# Sequence changes in a nanobody against a *Moraxella* transcriptional regulator

Target, a transcriptional regulator from *Moraxella* (possibly one domain of it): MSQRKAIFDYLMTGQTLDNQKAYKLFNMFCLPQRVSDLRLIYGIPVQSCLINLPNGKRFSSYWLERDYIAKVKAGEIESVWGANLATP

Starting binder, a nanobody numbered sequentially along the chain: QVQLQESGGGLVQPGGSLRLSCSASGSTSSILVMGWYRQALGKQRELVANISKYGYTAYIDSVKGRFTISRDNAKNMVYLQMNSLKPEDTAVYFCNALARNIIHPDEPDFYWGQGTQVTVSS

The structures and the changes in binding described here all come from a prediction model's view of each variant's interface; none is measured.

## 1. S52Y and P108S

The first round applies two substitutions to the starting binder. S52, in CDR2, only grazes the target's G43, while P108, in CDR3, rests against the target's V80. S52Y puts a large aromatic side chain in place of a very small one, and P108S exchanges a nonpolar ring for a small polar group. Together, S52Y and P108S likely make the nanobody a much looser binder than the baseline, which stays as it was. The model cannot place the variant reliably, so there are no new contacts to read. Tyrosine's added bulk beside G43 is one possible reason, but the two changes are not separated.

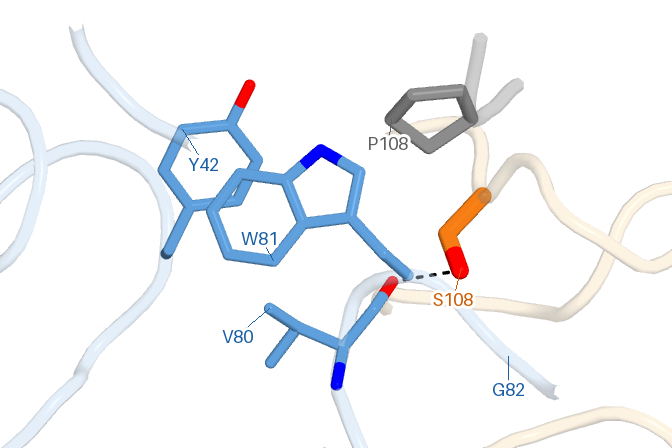
Close-up of P108S near the target's Y42, V80, W81 and G82, with the old side chain in gray, the new one in orange and the target's residues in blue. In every panel, a dashed line is a polar contact in that particular model; the text counts only contacts that most of the models share.

## 2. L32P, V33L and S52A

This round changes two neighbors in CDR1 and one residue in CDR2. In the baseline, L32 packs against the target's E78 and V80, V33 against its Y42, and S52 brushes G43. The substitutions are L32P, V33L and S52A. Binding to the target after all three is predicted to improve, tentatively, and they are carried forward. P32 now also reaches the target's S79, L33 adds G43 to Y42, and A52 has no lasting contact. Elsewhere, binder S30 gains a hydrogen bond to E78, while K53 loses its salt bridge with that residue and N50 gives up some contact with R39 and L40. Leucine's larger nonpolar surface at position 33 may contribute, though the gain belongs to the set.

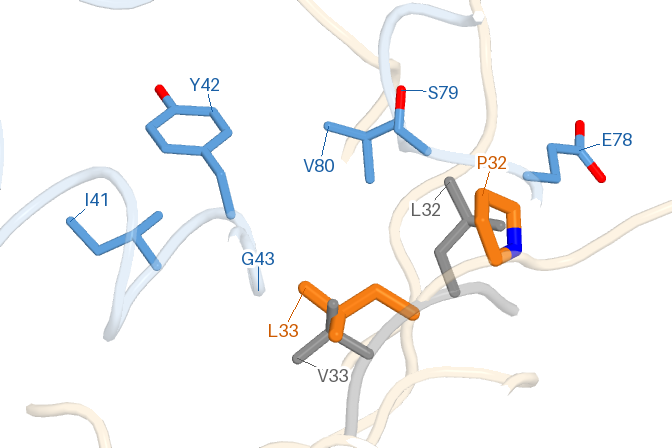
Close-up of L32P and V33L near the target's I41, Y42, G43, E78, S79 and V80.

## 3. P32V, P105F and P108I

Three prolines are replaced at once. P32, in CDR1, lies against the target's E78, S79 and V80. In CDR3, P105 lightly meets K5 and W81, and P108 packs on Y42, V80 and W81. The substitutions are P32V, P105F and P108I, all of them nonpolar for nonpolar. The short version: likely much worse binding, and the baseline is kept. No dependable arrangement of the variant emerges. Since nonpolar character is preserved throughout, its loss cannot be the cause; the rigid shape of proline may matter at one or more of these sites.

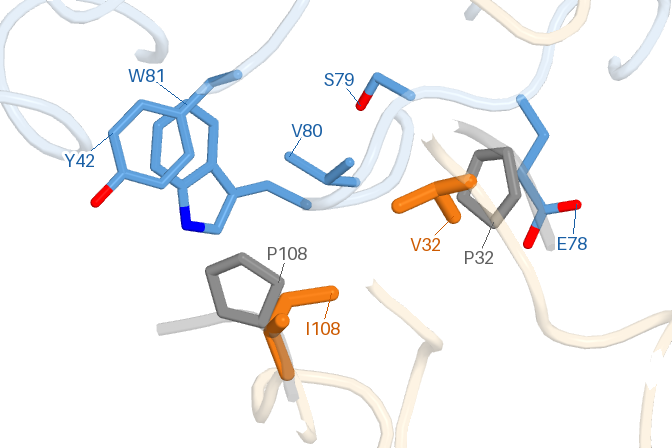
Close-up of P32V and P108I, laid onto the earlier design's pose, near the target's Y42, E78, S79, V80 and W81.

## 4. Y54I and Y59W

Both substitutions fall in CDR2. Y54 packs against the target's Y68 and I77, whereas Y59 makes only slight contact with L40. Y54I removes an aromatic ring, and Y59W enlarges one. Were the binder to take on Y54I and Y59W, the predicted result would be a large loss of binding, so neither is kept. The variant's pose is too uncertain to show what replaces the old contacts. Isoleucine lacks the flat ring that tyrosine sets beside Y68, which plausibly hurts, although Y59W may share the blame.

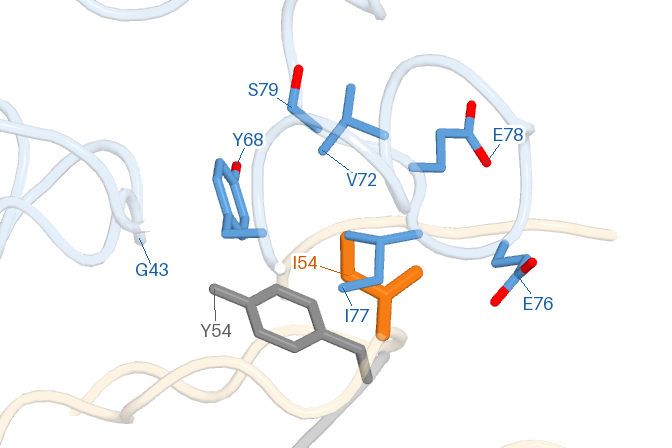
Close-up of Y54I, laid onto the earlier design's pose, near the target's G43, Y68, V72, E76, I77, E78 and S79.

## 5. Y54F, P105H and F110V

Position 54 changes again, this time alongside two CDR3 residues. Y54 touches the target's Y68 and I77, P105 skims K5 and W81, and F110 packs on I41 and Y42. The substitutions are Y54F, P105H and F110V. Together they likely make the nanobody a tighter binder than the baseline, and all three are retained. F54 meets P45 as well as Y68 and I77, H105 still only skims its neighbors, and V110 loses steady contact. Binder N50 gains a side-chain hydrogen bond to the backbone of I41, while E107 loses one to Y42. Phenylalanine keeps the aromatic ring at position 54, which may help explain why this change is tolerated.

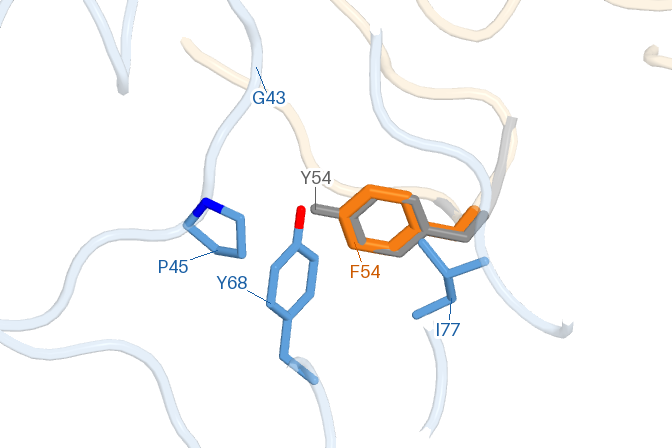
Close-up of Y54F near the target's G43, P45, Y68 and I77.

## 6. P32F, N50K and D106E

One substitution falls in each CDR. P32 packs on the target's E78, S79 and V80. The side chain of N50 hydrogen-bonds to the backbone of L40 and I41, and the backbone of D106 hydrogen-bonds to W81. The changes are P32F, N50K and D106E. Binding to the target after this round is predicted to fall sharply, tentatively, and the baseline is unchanged. The model settles on no clear pose. Lysine is longer than asparagine and charged, so it may not fit where N50 makes its neutral hydrogen bonds, but the other two changes cannot be cleared.

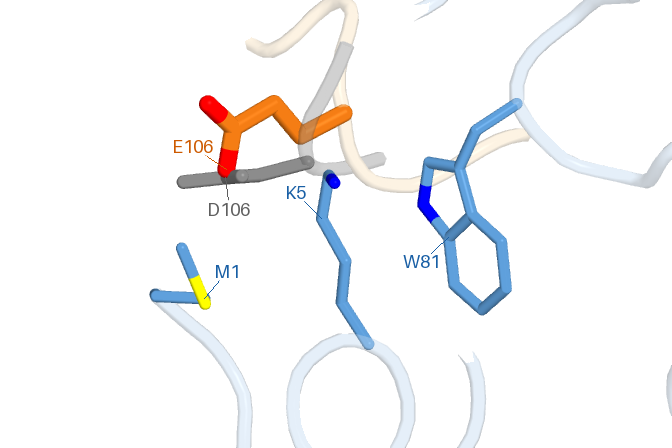
Close-up of D106E near the target's M1, K5 and W81.

## 7. N50Y, E107N and P108F

N50 again starts with side-chain hydrogen bonds to the backbone of the target's L40 and I41. In CDR3, E107 lies loosely near S2, Y42 and W81, and P108 packs on Y42 and V80. The substitutions are N50Y, E107N and P108F. The short version: likely much worse binding, and none is carried forward. The new contacts remain unknown because the predicted placement is unreliable. Two of the replacements are far larger than the residues they displace, so crowding is a reasonable suspicion.

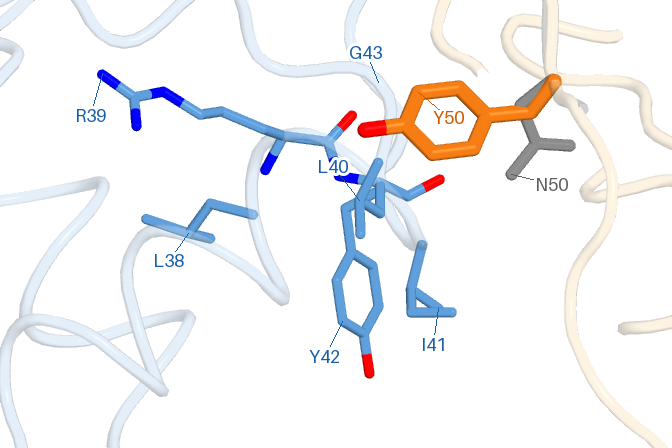
Close-up of N50Y, laid onto the earlier design's pose, near the target's L38, R39, L40, I41, Y42 and G43.

## 8. P32S, L33M and Y56I

P32 and L33 sit side by side in CDR1, the first against the target's E78, S79 and V80, the second against Y42 and G43. In CDR2, Y56 packs on G43, I44 and P45. The substitutions are P32S, L33M and Y56I. Were the binder to take them on, the expected result would be a large loss of binding, and the baseline stands. The variant yields no trustworthy contacts. Y56I gives up an aromatic side chain beside P45, a likely contributor, though the round does not isolate it.

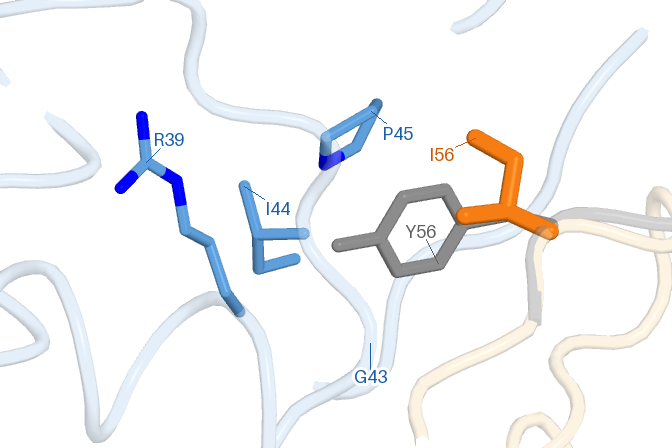
Close-up of Y56I, laid onto the earlier design's pose, near the target's R39, G43, I44 and P45.

## 9. L33Q, A52N and R100Y

L33 packs on the target's Y42 and G43, A52 comes only marginally close to G43, and R100, in CDR3, packs on E78, V80 and G82. The substitutions are L33Q, A52N and R100Y. Together they likely make the nanobody a much looser binder than the baseline, which is retained. The model gives no firm position for any of the new side chains. Glutamine puts a polar group where leucine offered a nonpolar surface to Y42, and this may be part of the cause.

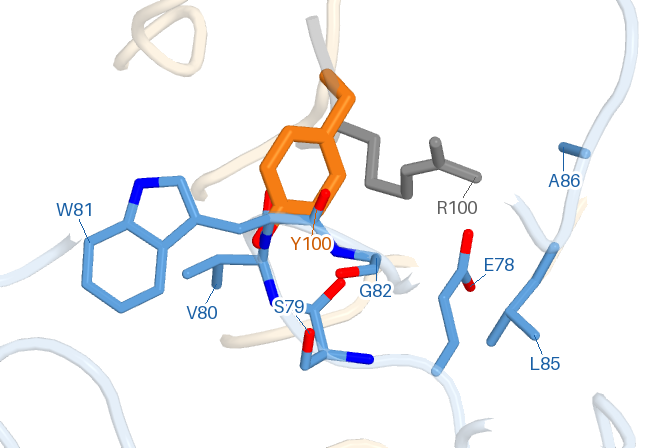
Close-up of R100Y, laid onto the earlier design's pose, near the target's E78, S79, V80, W81, G82, L85 and A86.

## 10. P32R, R100Y and I102F

P32 still lies against the target's E78, S79 and V80, and R100 against E78, V80 and G82. I102, also in CDR3, has no steady contact. The substitutions are P32R, R100Y and I102F. Binding to the target after this round is predicted to drop by a large margin, tentatively, so the baseline carries on. Its pose is not resolved with confidence. An arginine at position 32 could in principle attract E78, so charge does not account for the loss; its much greater length might.

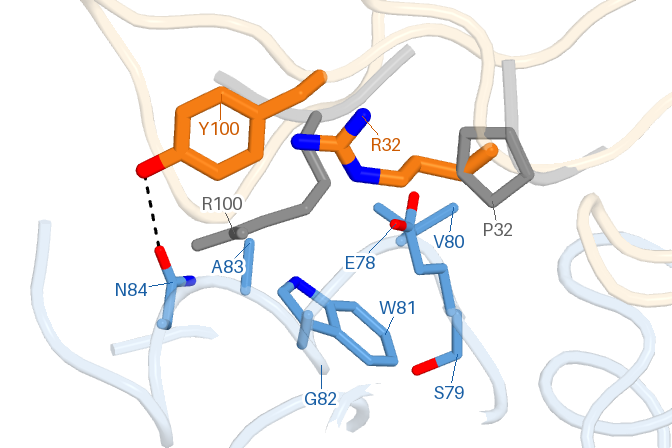
Close-up of P32R and R100Y near the target's E78, S79, V80, W81, G82, A83 and N84.

## 11. L33I and N101S

L33 packs on the target's Y42 and G43, and N101, in CDR3, has no steady contact. L33I swaps one branched nonpolar side chain for another of equal size, and N101S shortens a polar one. The short version: likely better binding, and both substitutions join the baseline. I33 keeps Y42 but loses G43, and S101 still touches nothing consistently. Elsewhere, binder L98 gains I41 and R100 forms a salt bridge with E78, while L47 loses I41. These mixed shifts do not clearly explain the gain.

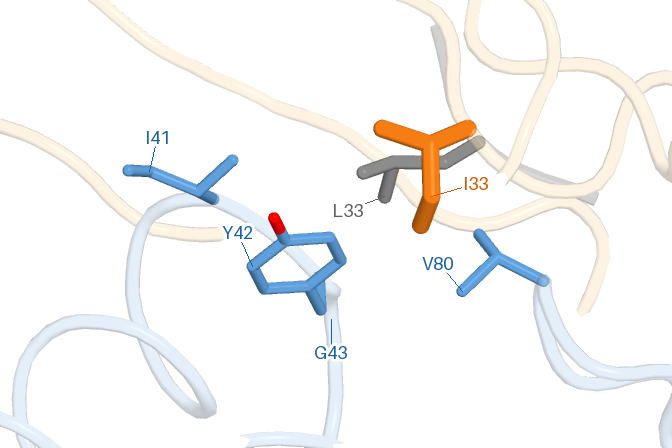
Close-up of L33I near the target's I41, Y42, G43 and V80.

## 12. I33N, F54L and D106G

I33 packs on the target's Y42, and F54 on P45, Y68 and I77. D106 packs on M1 and K5, and its backbone hydrogen-bonds to W81. The substitutions are I33N, F54L and D106G. Were the binder to take them on, the modelled result would be a large loss of binding, and the baseline is left alone. No usable picture of the altered interface results. Asparagine is polar where isoleucine gave Y42 a nonpolar partner, one likely weakness among three simultaneous changes.

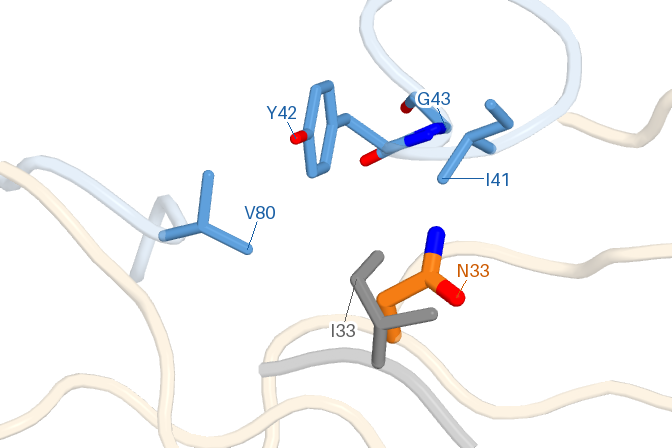
Close-up of I33N near the target's I41, Y42, G43 and V80.

## 13. I33L, N50D and D106K

I33 again starts against the target's Y42. The side chain of N50 hydrogen-bonds to the backbone of L40 and I41, and D106 sits by M1 and K5. The substitutions are I33L, which restores an earlier residue, N50D and D106K. Together they likely make the nanobody a much looser binder than the baseline, which is kept. The contacts cannot be read from so uncertain a pose. D106K sets a positive charge near the target's positive K5, so repulsion may contribute; leucine at position 33 has already featured in a baseline.

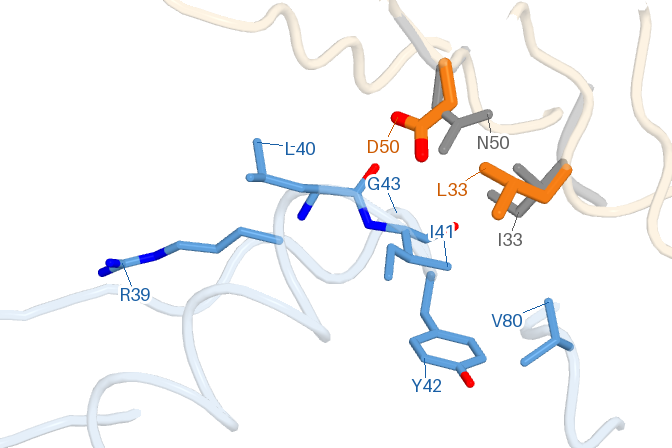
Close-up of I33L and N50D, laid onto the earlier design's pose, near the target's R39, L40, I41, Y42, G43 and V80.

## 14. S30G, L98F and R100N

S30, in CDR1, hydrogen-bonds to the target's E78. L98 packs on I41, Y42 and V80, while R100 forms a salt bridge with E78 and packs on W81 and G82. The substitutions are S30G, L98F and R100N. Binding to the target after this round is predicted to be greatly reduced, tentatively, and nothing is carried forward. The variant's arrangement stays undefined. Glycine has no side chain with which to replace serine's hydrogen bond to E78, which may account for some of the loss.

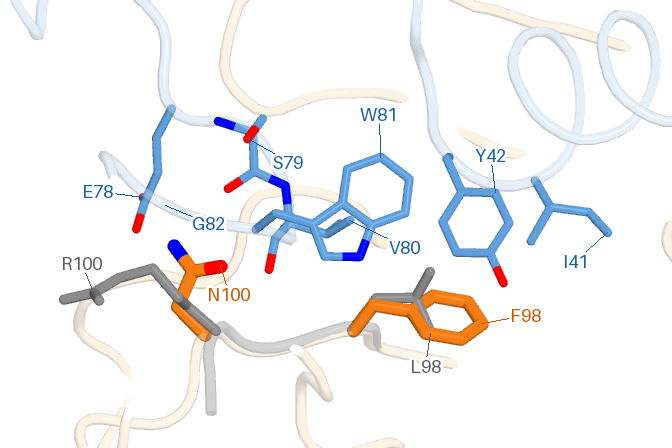
Close-up of L98F and R100N, laid onto the earlier design's pose, near the target's I41, Y42, E78, S79, V80, W81 and G82.

## 15. F54Y, R100P and V110F

F54 packs on the target's P45, Y68 and I77. R100 has its salt bridge with E78 and packs on W81 and G82, and V110 has no steady contact. The substitutions are F54Y, R100P and V110F, the first and last restoring the starting residues. The short version: likely better binding, and all three enter the baseline. The side chain of Y54 hydrogen-bonds to the backbone of G43 and still packs on I77. P100 keeps W81 and G82 without the salt bridge, F110 packs on I41, and binder D106 and E107 both gain contact with S2. The larger nonpolar surface of F110 may help, but its share is not isolated.

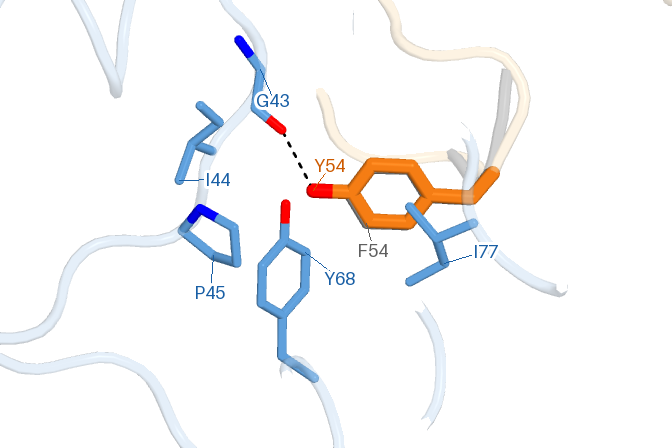
Close-up of F54Y near the target's G43, I44, P45, Y68 and I77.

## 16. Y54P, P100R and P108G

The side chain of Y54 hydrogen-bonds to the backbone of the target's G43 and packs on I77. P100 lies against W81 and G82, and P108 against Y42 and V80. The substitutions are Y54P, P100R and P108G. Were the binder to take them on, the predicted result would be a large loss of binding, so the baseline remains. The model commits to no placement. Proline at position 54 has neither the aromatic ring nor the hydroxyl of tyrosine, a plausible cost; arginine at position 100 belonged to earlier baselines.

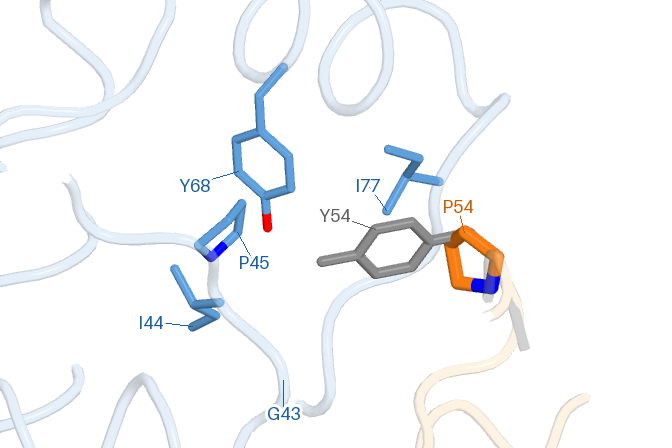
Close-up of Y54P, laid onto the earlier design's pose, near the target's G43, I44, P45, Y68 and I77.

## 17. P32V, Y54Q and L98S

P32 packs on the target's E78, S79 and V80, Y54 contacts G43 and I77, and L98 packs on I41, Y42 and V80. The substitutions are P32V, Y54Q and L98S. Together they likely make the nanobody a much looser binder than the baseline, which does not change. Again, no reliable contacts can be described. L98S places a small polar group among nonpolar neighbors, including I41 and V80, and this probably contributes.

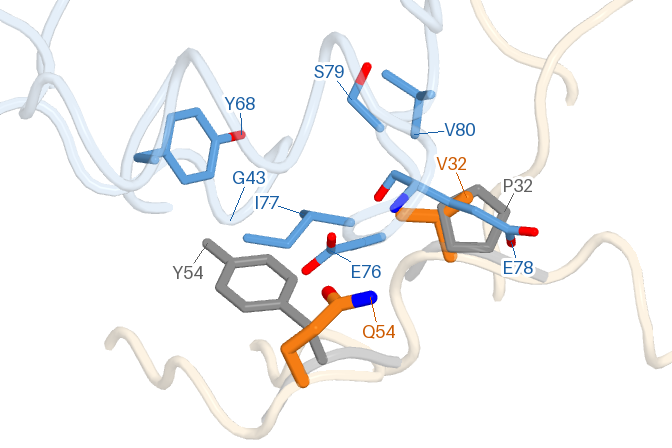
Close-up of P32V and Y54Q near the target's G43, Y68, E76, I77, E78, S79 and V80.

## 18. Y56R, Y59G and L98I

The side chain of Y56 hydrogen-bonds to the backbone of the target's R39, and its ring packs on G43 and P45. Y59 sits at the margin near L40, and L98 packs on I41, Y42 and V80. The substitutions are Y56R, Y59G and L98I. Binding to the target after this round is predicted to be reduced, tentatively, and the baseline is kept. Here the pose is readable. R56 still packs on G43 and P45 but loses the hydrogen bond, G59 has no steady contact, and I98 loses I41. Binder P100, P108 and F110 each gain a neighbor, while E107 loses its hydrogen bond to Y42. The missing tyrosine at position 56 may outweigh those gains.

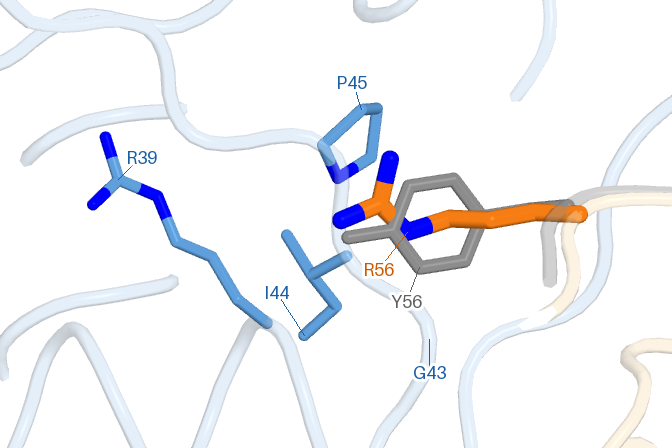
Close-up of Y56R near the target's R39, G43, I44 and P45.

## Final design

The best design is the baseline set in round 15. It differs from the start by L32P, V33I, S52A, R100P, N101S and P105H, and its predicted binding is far better.

Final binder: QVQLQESGGGLVQPGGSLRLSCSASGSTSSIPIMGWYRQALGKQRELVANIAKYGYTAYIDSVKGRFTISRDNAKNMVYLQMNSLKPEDTAVYFCNALAPSIIHHDEPDFYWGQGTQVTVSS

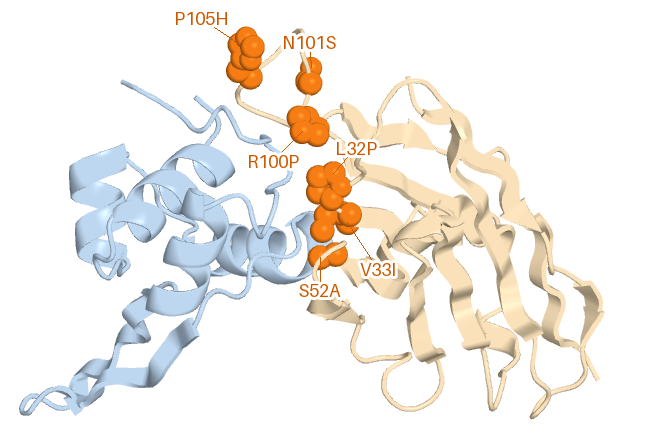
The whole final complex, with the target in pale blue, the binder in pale orange and the side chains that differ from the start as orange spheres.

## What this target wants from a binder

The substitutions always arrive in groups, so these lessons describe what the predictions favor, not the proven effect of any one residue.

In CDR1, they favor proline at position 32, against the target's E78, S79 and V80; valine, phenylalanine, serine and arginine appear there only in losing rounds. Position 33 suits leucine or isoleucine facing Y42, and polar glutamine and asparagine are best avoided. S30 is worth keeping for its hydrogen bond to E78.

In CDR2, N50 looks hard to replace: its side chain bonds to the target's backbone around L40, and lysine, tyrosine and aspartate all accompany large losses. Position 54 calls for an aromatic residue, either tyrosine or phenylalanine, near I77. Tyrosine is also the favored choice at position 56, beside G43 and P45. Position 52 seems to prefer a small side chain.

In CDR3, leucine at position 98 fills a nonpolar site formed by I41, Y42 and V80, and proline at position 108 packs on the last two. D106 and E107 engage the target's first residues, and no replacement tried at either is favored. Position 100 is more permissive, since both arginine and proline occur in improved designs. So is position 110, where phenylalanine and valine both do, although only phenylalanine keeps contact with I41.

Overall, the predictions favor a compact nonpolar and aromatic surface, supported by a few well-placed polar groups. They advise against bulk at N50, polar side chains at positions 33 and 98, and loss of the aromatic rings at positions 54 and 56.